# Engineering a nanobody against a DUF2218 domain-containing protein

Target, a DUF2218 domain-containing protein from Cyanophyceae: MNHQPFSTQGSSAAFEKEALKRFRQLTALLPSRCQIYREVWGESTVLTLDFEACPTQLATVKDQAMMLLLVADHLGLAQSLLFRLGPKIEGWINFATTDS

Starting nanobody, numbered sequentially along its chain: EVQLVESGGGVVQPGGSLRLSCAASGFTVSKSHMYWYRQAAGIERELIAAINADGRTVYVDSVKGRFTISRDNSENTMYLQMNSLRAEDTGLYYCARQEPPPLVNFVDPDKVDSWGQGTLVTVSS

Computed backbone of the complex, before any changes:
């Protein structure tokens, strides 16, 4: 049941839809059954990669977490990723703060 | 050598609060990825909260809004403030640590390199 397909409210929803499409295109290793979406964690937004439908592929994709983060940042999707198996958190990556 | 010592566990009524401590030595808490795990009887340890070296936090859905992770750099100690406790929060609580890789903060349960001994939390009437 989907009462609200993607909203056409404002450019940020259209931006997110296009950016997620490009993320999939640029990260071909990501399984098609891996759900990707943005969610709010505290005062920040993460890009969540949920492997509940493809759990055996989680470890392989996590090995490429830095590349995935760089792509998400390049596309303006997020500066951190969250790896989920449904309700379980299996990884979380963000850029380190430079102390120079 | 790296050591982690949990404390603050005990028996508490449902709806009550506890604050757990993880005293660290051999490394700097504020320069590490730190974790809280929980283990109920007969169940595998589960990650419930983490704080990365930059101070950002993540929580599993079952504790979000009730538990708060923090740290005190002058005491080299991490804390878990647990509010609105429920019977299902009963278990052995562990702190854990991961040395961060260069350039990114990757909090990865598979890369935990040090564990504490655990402190028991019992929520019962």
């Amino acid at each position: 049941m989907n009462h609200q397909p993607f909203s056409t409210q404002g450019s940020s929803a259209a931006f997110e839809k296009e950016a997620l499409k490009r993320f999939r295109q640029l990260t071909a290793l990501l399984p098609s059954r891996c759900q990707i979406y943005r969610e709010v964690w505290g005062e920040s937004t993460v890009l969540t990669l949920d492997f509940e439908a493809c759990p055996t592929q989680l470890a392989t994709v996590k090995d490429q977490a830095m590349m995935l983060l760089l792509v998400a940042d390049h596309l303006g999707l997020a500066q951190s990723l969250l790896f989920r198996l449904g309700p379980k958190i299996e990884g979380w990556i963000n850029f380190a703060t430079t102390d120079s | 050598e790296v050591q982690l010592v949990e404390s603050g566990g005990g028996v508490v009524q449902p709806g009550g609060s506890l604050r757990l401590s993880c005293a660290a030595s051999g490394f700097t808490v504020s320069k590490s990825h730190m974790y809280w795990y929980r283990q109920a009887a007969g169940i595998e340890r589960e990650l419930i909260a983490a704080i990365n070296a930059d101070g950002r936090t993540v929580y599993v859905d079952s504790v979000k809004g009730r538990f708060t992770i923090s740290r005190d750099n002058s005491e080299n100690t991490m804390y878990l403030q647990m509010n609105s406790l429920r019977a299902e929060d009963t278990g052995l609580y562990y702190c854990a640590r991961q040395e961060p890789p260069p350039l990114v903060n990757f909090v990865d349960p598979d890369k935990v390199d040090s564990w504490g001994q655990g402190t028991l939390v019992t929520v019962s009437s």

All structures here are modeled, and the effects on binding are estimates that no experiment has tested.

## CDR3 and the target strand

The first mutant carries V107->L. Binder V107, in CDR3, forms a main-chain hydrogen bond with target W92 and rests against that residue. The change is predicted to leave the binder's hold on the target looser than that of the starting design, which remains the running best. The mutant cannot be placed reliably, so its contacts are unknown. Valine's branched beta carbon favors an extended backbone, which may suit this pairing better than leucine does.

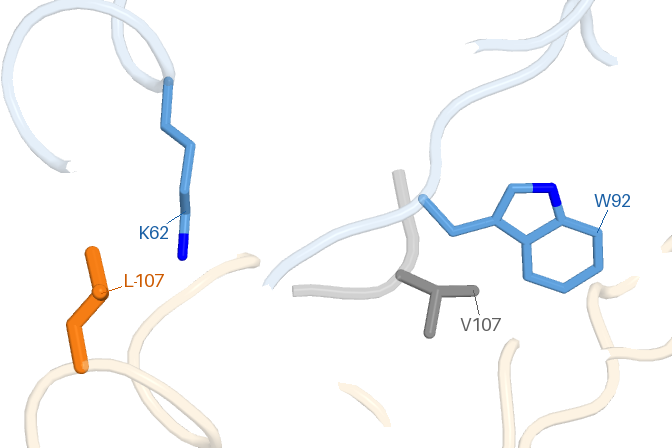
V107->L laid onto the earlier design's pose near target K62 and W92, with the old side chain gray, the new one orange and target residues blue. Here and below, any dashes link polar atoms that lie close in one sampled model; the text counts only contacts that most of the models share.

Next comes N105->V. Binder N105 hydrogen-bonds to target N94 through both backbone and side chain, and touches target A96. The resulting complex is likely looser than with the running best. No dependable binding geometry emerges, but valine lacks a polar side chain, which plausibly matters beside target N94.

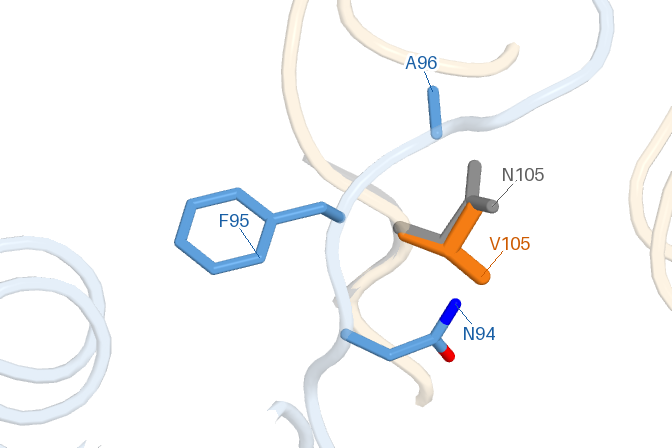
N105->V beside target N94, F95 and A96.

V112->I alters a binder CDR3 residue that has no lasting contact with the target. Given this change, the mutant is expected to surpass the running best in binding, and it is carried forward. Binder I112 makes no steady contact either, and the side-chain hydrogen bond from binder N105 to target N94 disappears. The contacts do not explain the gain.

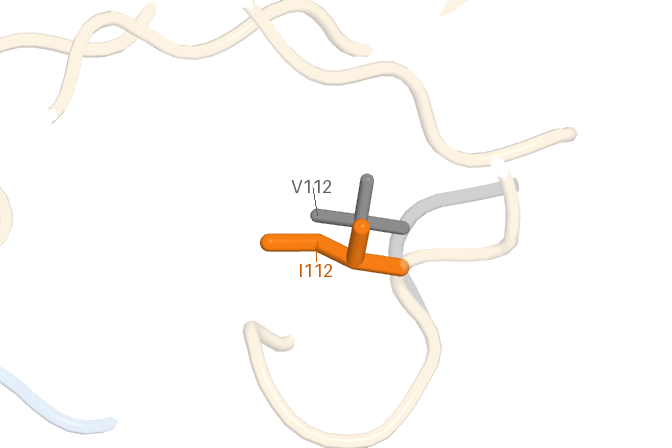
V112->I, with no target residue near enough to draw.

## Polar contacts of CDR2 and CDR3

N52->Y replaces a binder CDR2 asparagine that hydrogen-bonds to target N94. In summary, the prediction is a large setback. The mutant has no convincing position on the target. A bulky ring probably cannot fit where the small amide sits, or offer a hydrogen bond at the same distance.

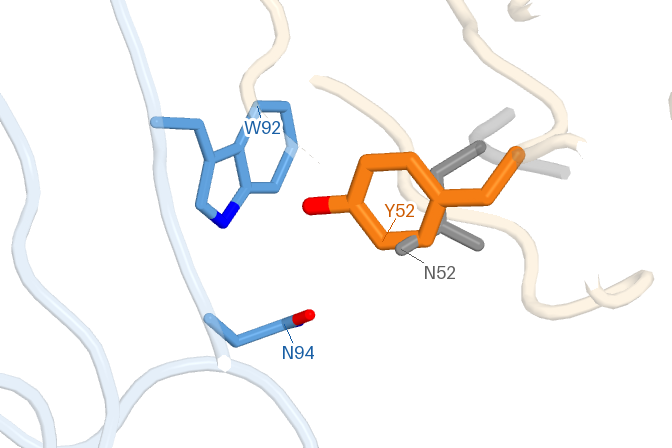
N52->Y beside target W92 and N94.

In CDR3, D108->S changes a binder residue that forms a salt bridge with target K62. The modeled hold on the target becomes far looser than with the running best. The new contacts are uncertain, but serine cannot balance the lysine's positive charge, which suggests that the ion pair is important.

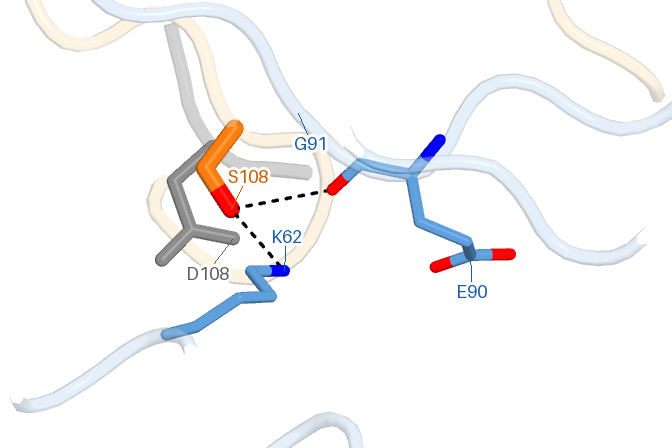
D108->S with target K62, E90 and G91.

## The margins of the interface

Y59->L affects a binder CDR2 residue that only grazes target W41 and I89. The complex is likely no different in strength from that of the running best, so the tyrosine stays. Leucine brushes the same residues just as lightly, and the position appears to contribute little.

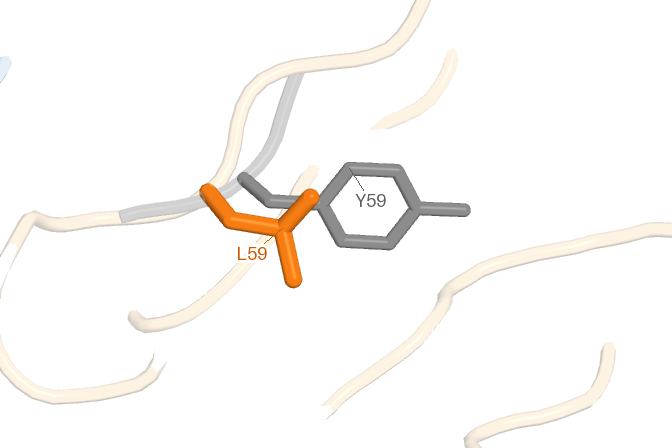
Y59->L, with no target residue within drawing range.

L103->G removes a binder CDR3 side chain that, in the running best, makes only faint contact with target A96. This mutant is expected to bind better than the running best and takes its place. Glycine also just skims target A96. Elsewhere, binder N105 regains its side-chain hydrogen bond to target N94, while binder F106 loses contact with target K62. Glycine's backbone freedom may let the loop settle more comfortably along the target strand.

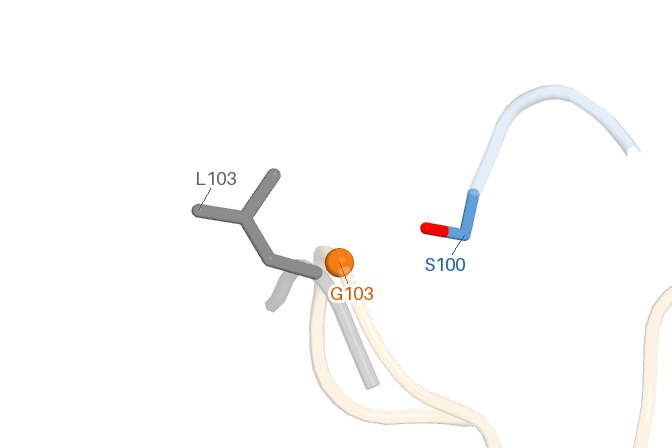
L103->G near target S100.

The neighboring change is P102->E, at a binder proline with no persistent target contact. The predicted result is a setback. Glutamate finds no steady partner, and the preceding shifts reverse: binder F106 touches target K62 again, and binder N105 loses its side-chain bond to target N94. Proline's rigid ring may help to shape the loop.

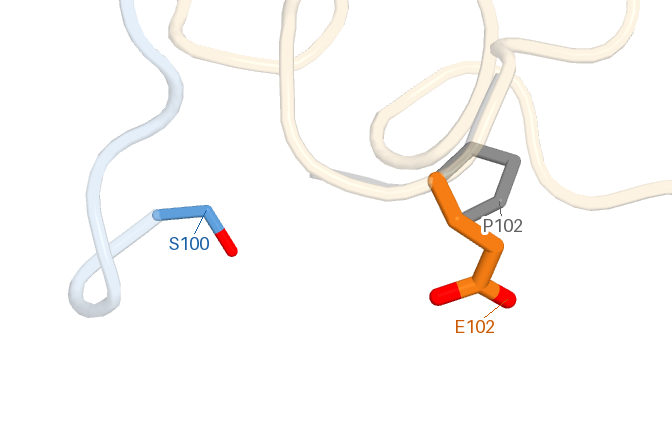
P102->E near target S100.

## The hydrophobic patches and the strand pairing

F106->Y adds a hydroxyl to a binder ring that nestles among target A65, G91, W92 and I93. The change leaves the computed hold looser than with the running best. Tyrosine gains a hydrogen bond to the backbone of target K62 and keeps the other neighbors except G91, while binder N105 loses its side-chain bond to target N94. Accommodating the hydroxyl may shift the ring and loop at a cost that the new bond does not repay.

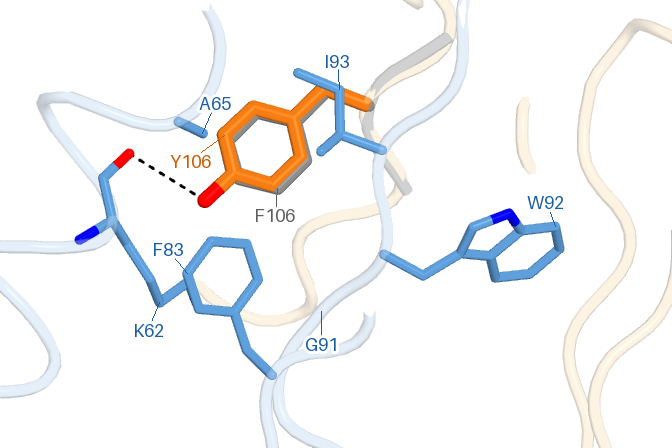
F106->Y among target K62, A65, F83, G91, W92 and I93.

In CDR2, V58->I enlarges a binder side chain lying against target W41 and W92. The complex is likely tighter than with the running best, and the change is kept. Isoleucine still meets both tryptophans and also reaches target I89. Its extra carbon probably fills this hydrophobic patch more completely.

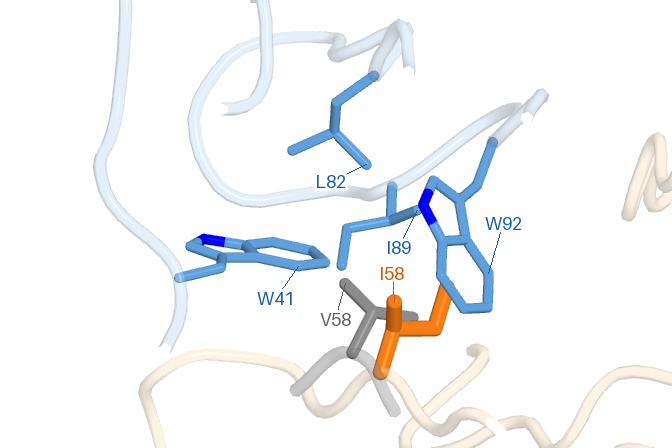
V58->I among target W41, L82, I89 and W92.

N105->Y returns to the binder asparagine that pairs its backbone with target N94 and leans on target A96. The mutant is expected to fall far short of the running best in binding. Tyrosine preserves those contacts, and new hydrogen bonds join binder R56 to target S80 and the backbone of binder G103 to that of target A96. These contacts do not account for the loss, though the large ring may strain the local fit.

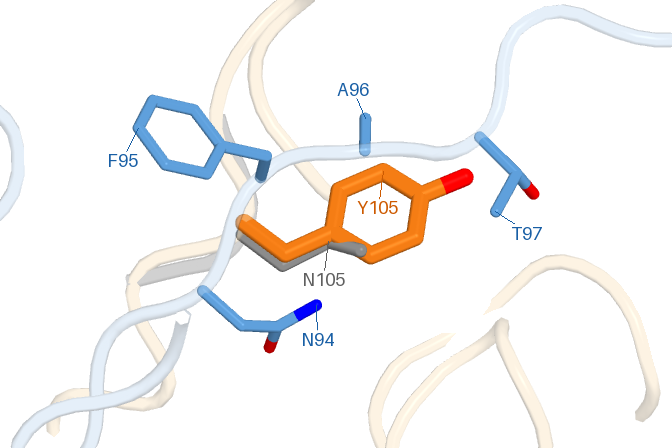
N105->Y beside target N94, F95, A96 and T97.

N105->D gives the same binder position, beside target N94 and A96, a charged side chain of nearly unchanged shape. The prediction amounts to a setback. Aspartate keeps the backbone pairing and lies against both target residues. Like valine and tyrosine, however, it lacks asparagine's compact, neutral amide, which both donates and accepts hydrogen bonds and may be what this site prefers.

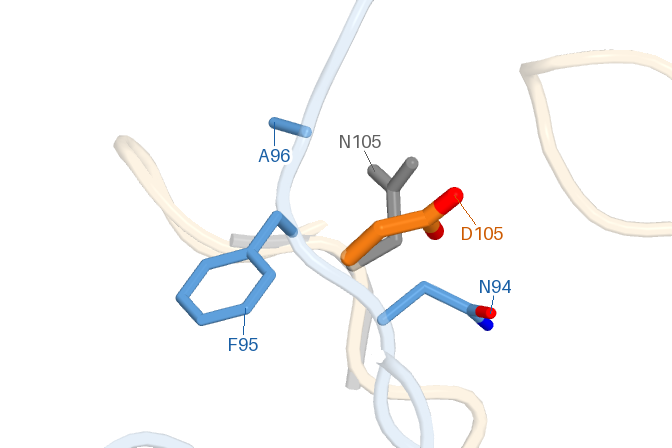
N105->D beside target N94, F95 and A96.

F106->L exchanges the binder ring seated against target A65, G91, W92 and I93 for a smaller aliphatic group. The predicted hold is far looser than with the running best. Leucine reaches only target I93, although binder D108 now also presses against target K62. Together with the tyrosine mutant, this suggests a pocket suited to a full aromatic ring without a polar tip.

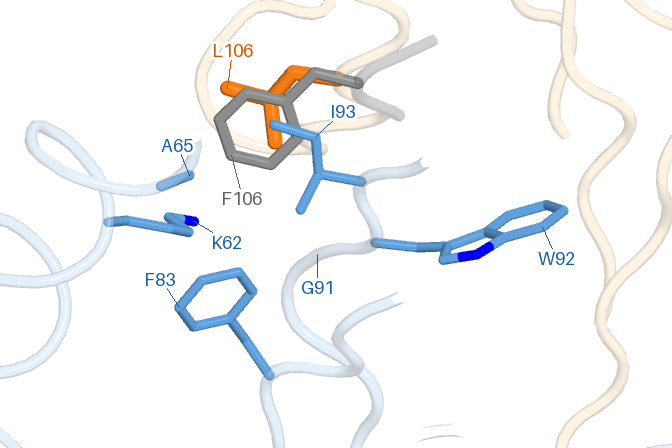
F106->L among target K62, A65, F83, G91, W92 and I93.

## CDR1 and CDR2

S32->Y introduces a large side chain at a binder CDR1 position with no stable target contact. The mutant is expected to outdo the running best in binding, and so succeeds it. Tyrosine does not engage the target steadily either, leaving the gain unexplained by contacts. Support for the neighboring loops is one possibility.

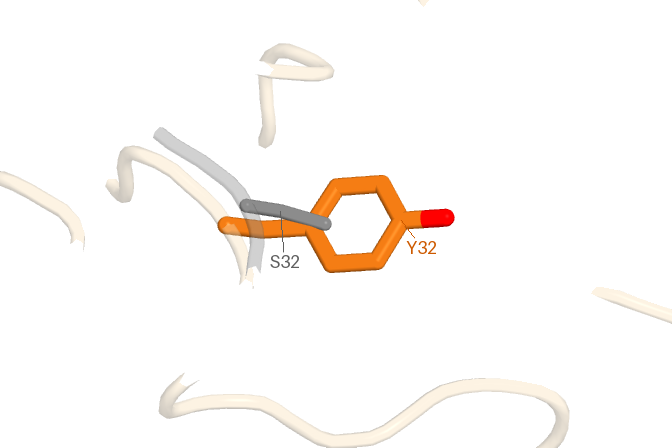
S32->Y, with no target residue close enough to show.

Y59->R puts a positive charge where the binder tyrosine lightly brushes target W41 and I89. Overall, the change is predicted to be neutral, and it is not retained. Arginine is equally peripheral, while binder L47 gains contact with target I89 and binder K64 no longer lies near the like-charged target R84. As with leucine, the identity of this side chain seems to matter little.

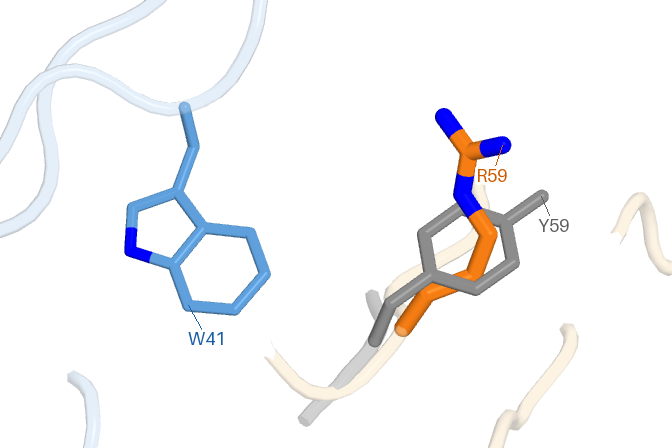
Y59->R near target W41.

I58->L moves the branch point of a binder side chain that now touches target L82, I89 and W92. The complex is likely about as tight as with the running best, which keeps isoleucine. Leucine trades target L82 for W41, while binder L47 meets target I89 and binder F106 meets target F83. Both isomers reach target I89, which valine does not, so size seems more important here than branching.

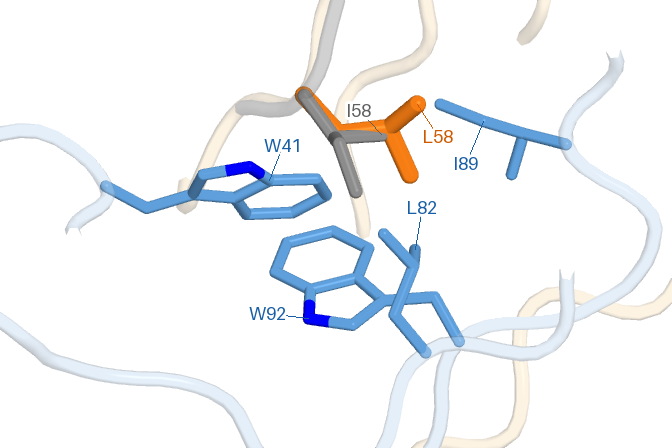
I58->L among target W41, L82, I89 and W92.

## The charges around target K62

D110->W replaces a binder CDR3 aspartate that forms a salt bridge with target K62 but also sits near the negative target E90. The change is predicted to leave the hold far looser than with the running best. No trustworthy arrangement of the complex emerges. Losing the ion pair and adding a bulky indole probably outweigh any relief from repulsion.

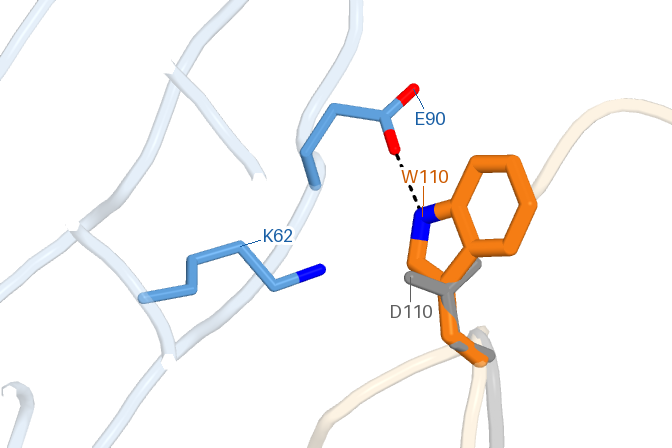
D110->W with target K62 and E90.

## The resulting design

The best design combines S32->Y, V58->I, L103->G and V112->I. It is predicted to bind far better than the starting nanobody, and its interface is modeled with confidence.

Its sequence is: EVQLVESGGGVVQPGGSLRLSCAASGFTVSKYHMYWYRQAAGIERELIAAINADGRTIYVDSVKGRFTISRDNSENTMYLQMNSLRAEDTGLYYCARQEPPPGVNFVDPDKIDSWGQGTLVTVSS

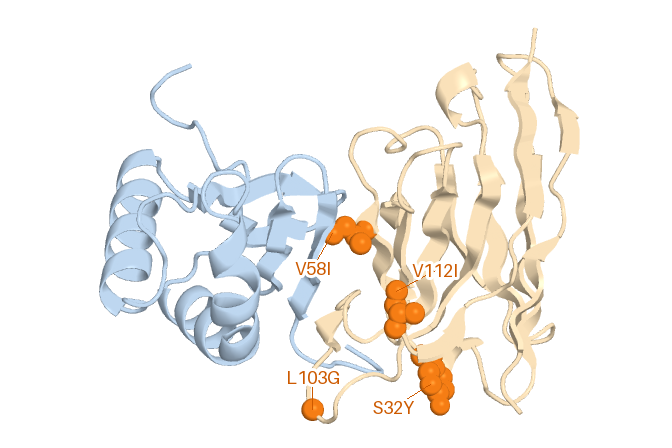
The whole final complex, with the target pale blue, the binder pale orange and the side chains that differ from the start as orange spheres.

## What the target asks of a binder

The predictions favor a CDR3 that pairs its backbone with target W92 and N94, using asparagine at binder position 105 and valine at 107. Between them, phenylalanine at 106 fits against the target's helix and strand, while binder D108 and D110 supply negative charge for target K62. In CDR2, the models prefer the small, polar N52 and either isoleucine or leucine at 58, facing target I89 and W92.

Outside these main contacts, the predictions favor binder P102, G103, I112 and Y32, perhaps through effects on loop shape, and position 59 tolerates both alternatives tried. They weigh most heavily against bulky rings at binder positions 52, 105 and 110, a smaller side chain at 106, and the loss of either acidic partner of target K62.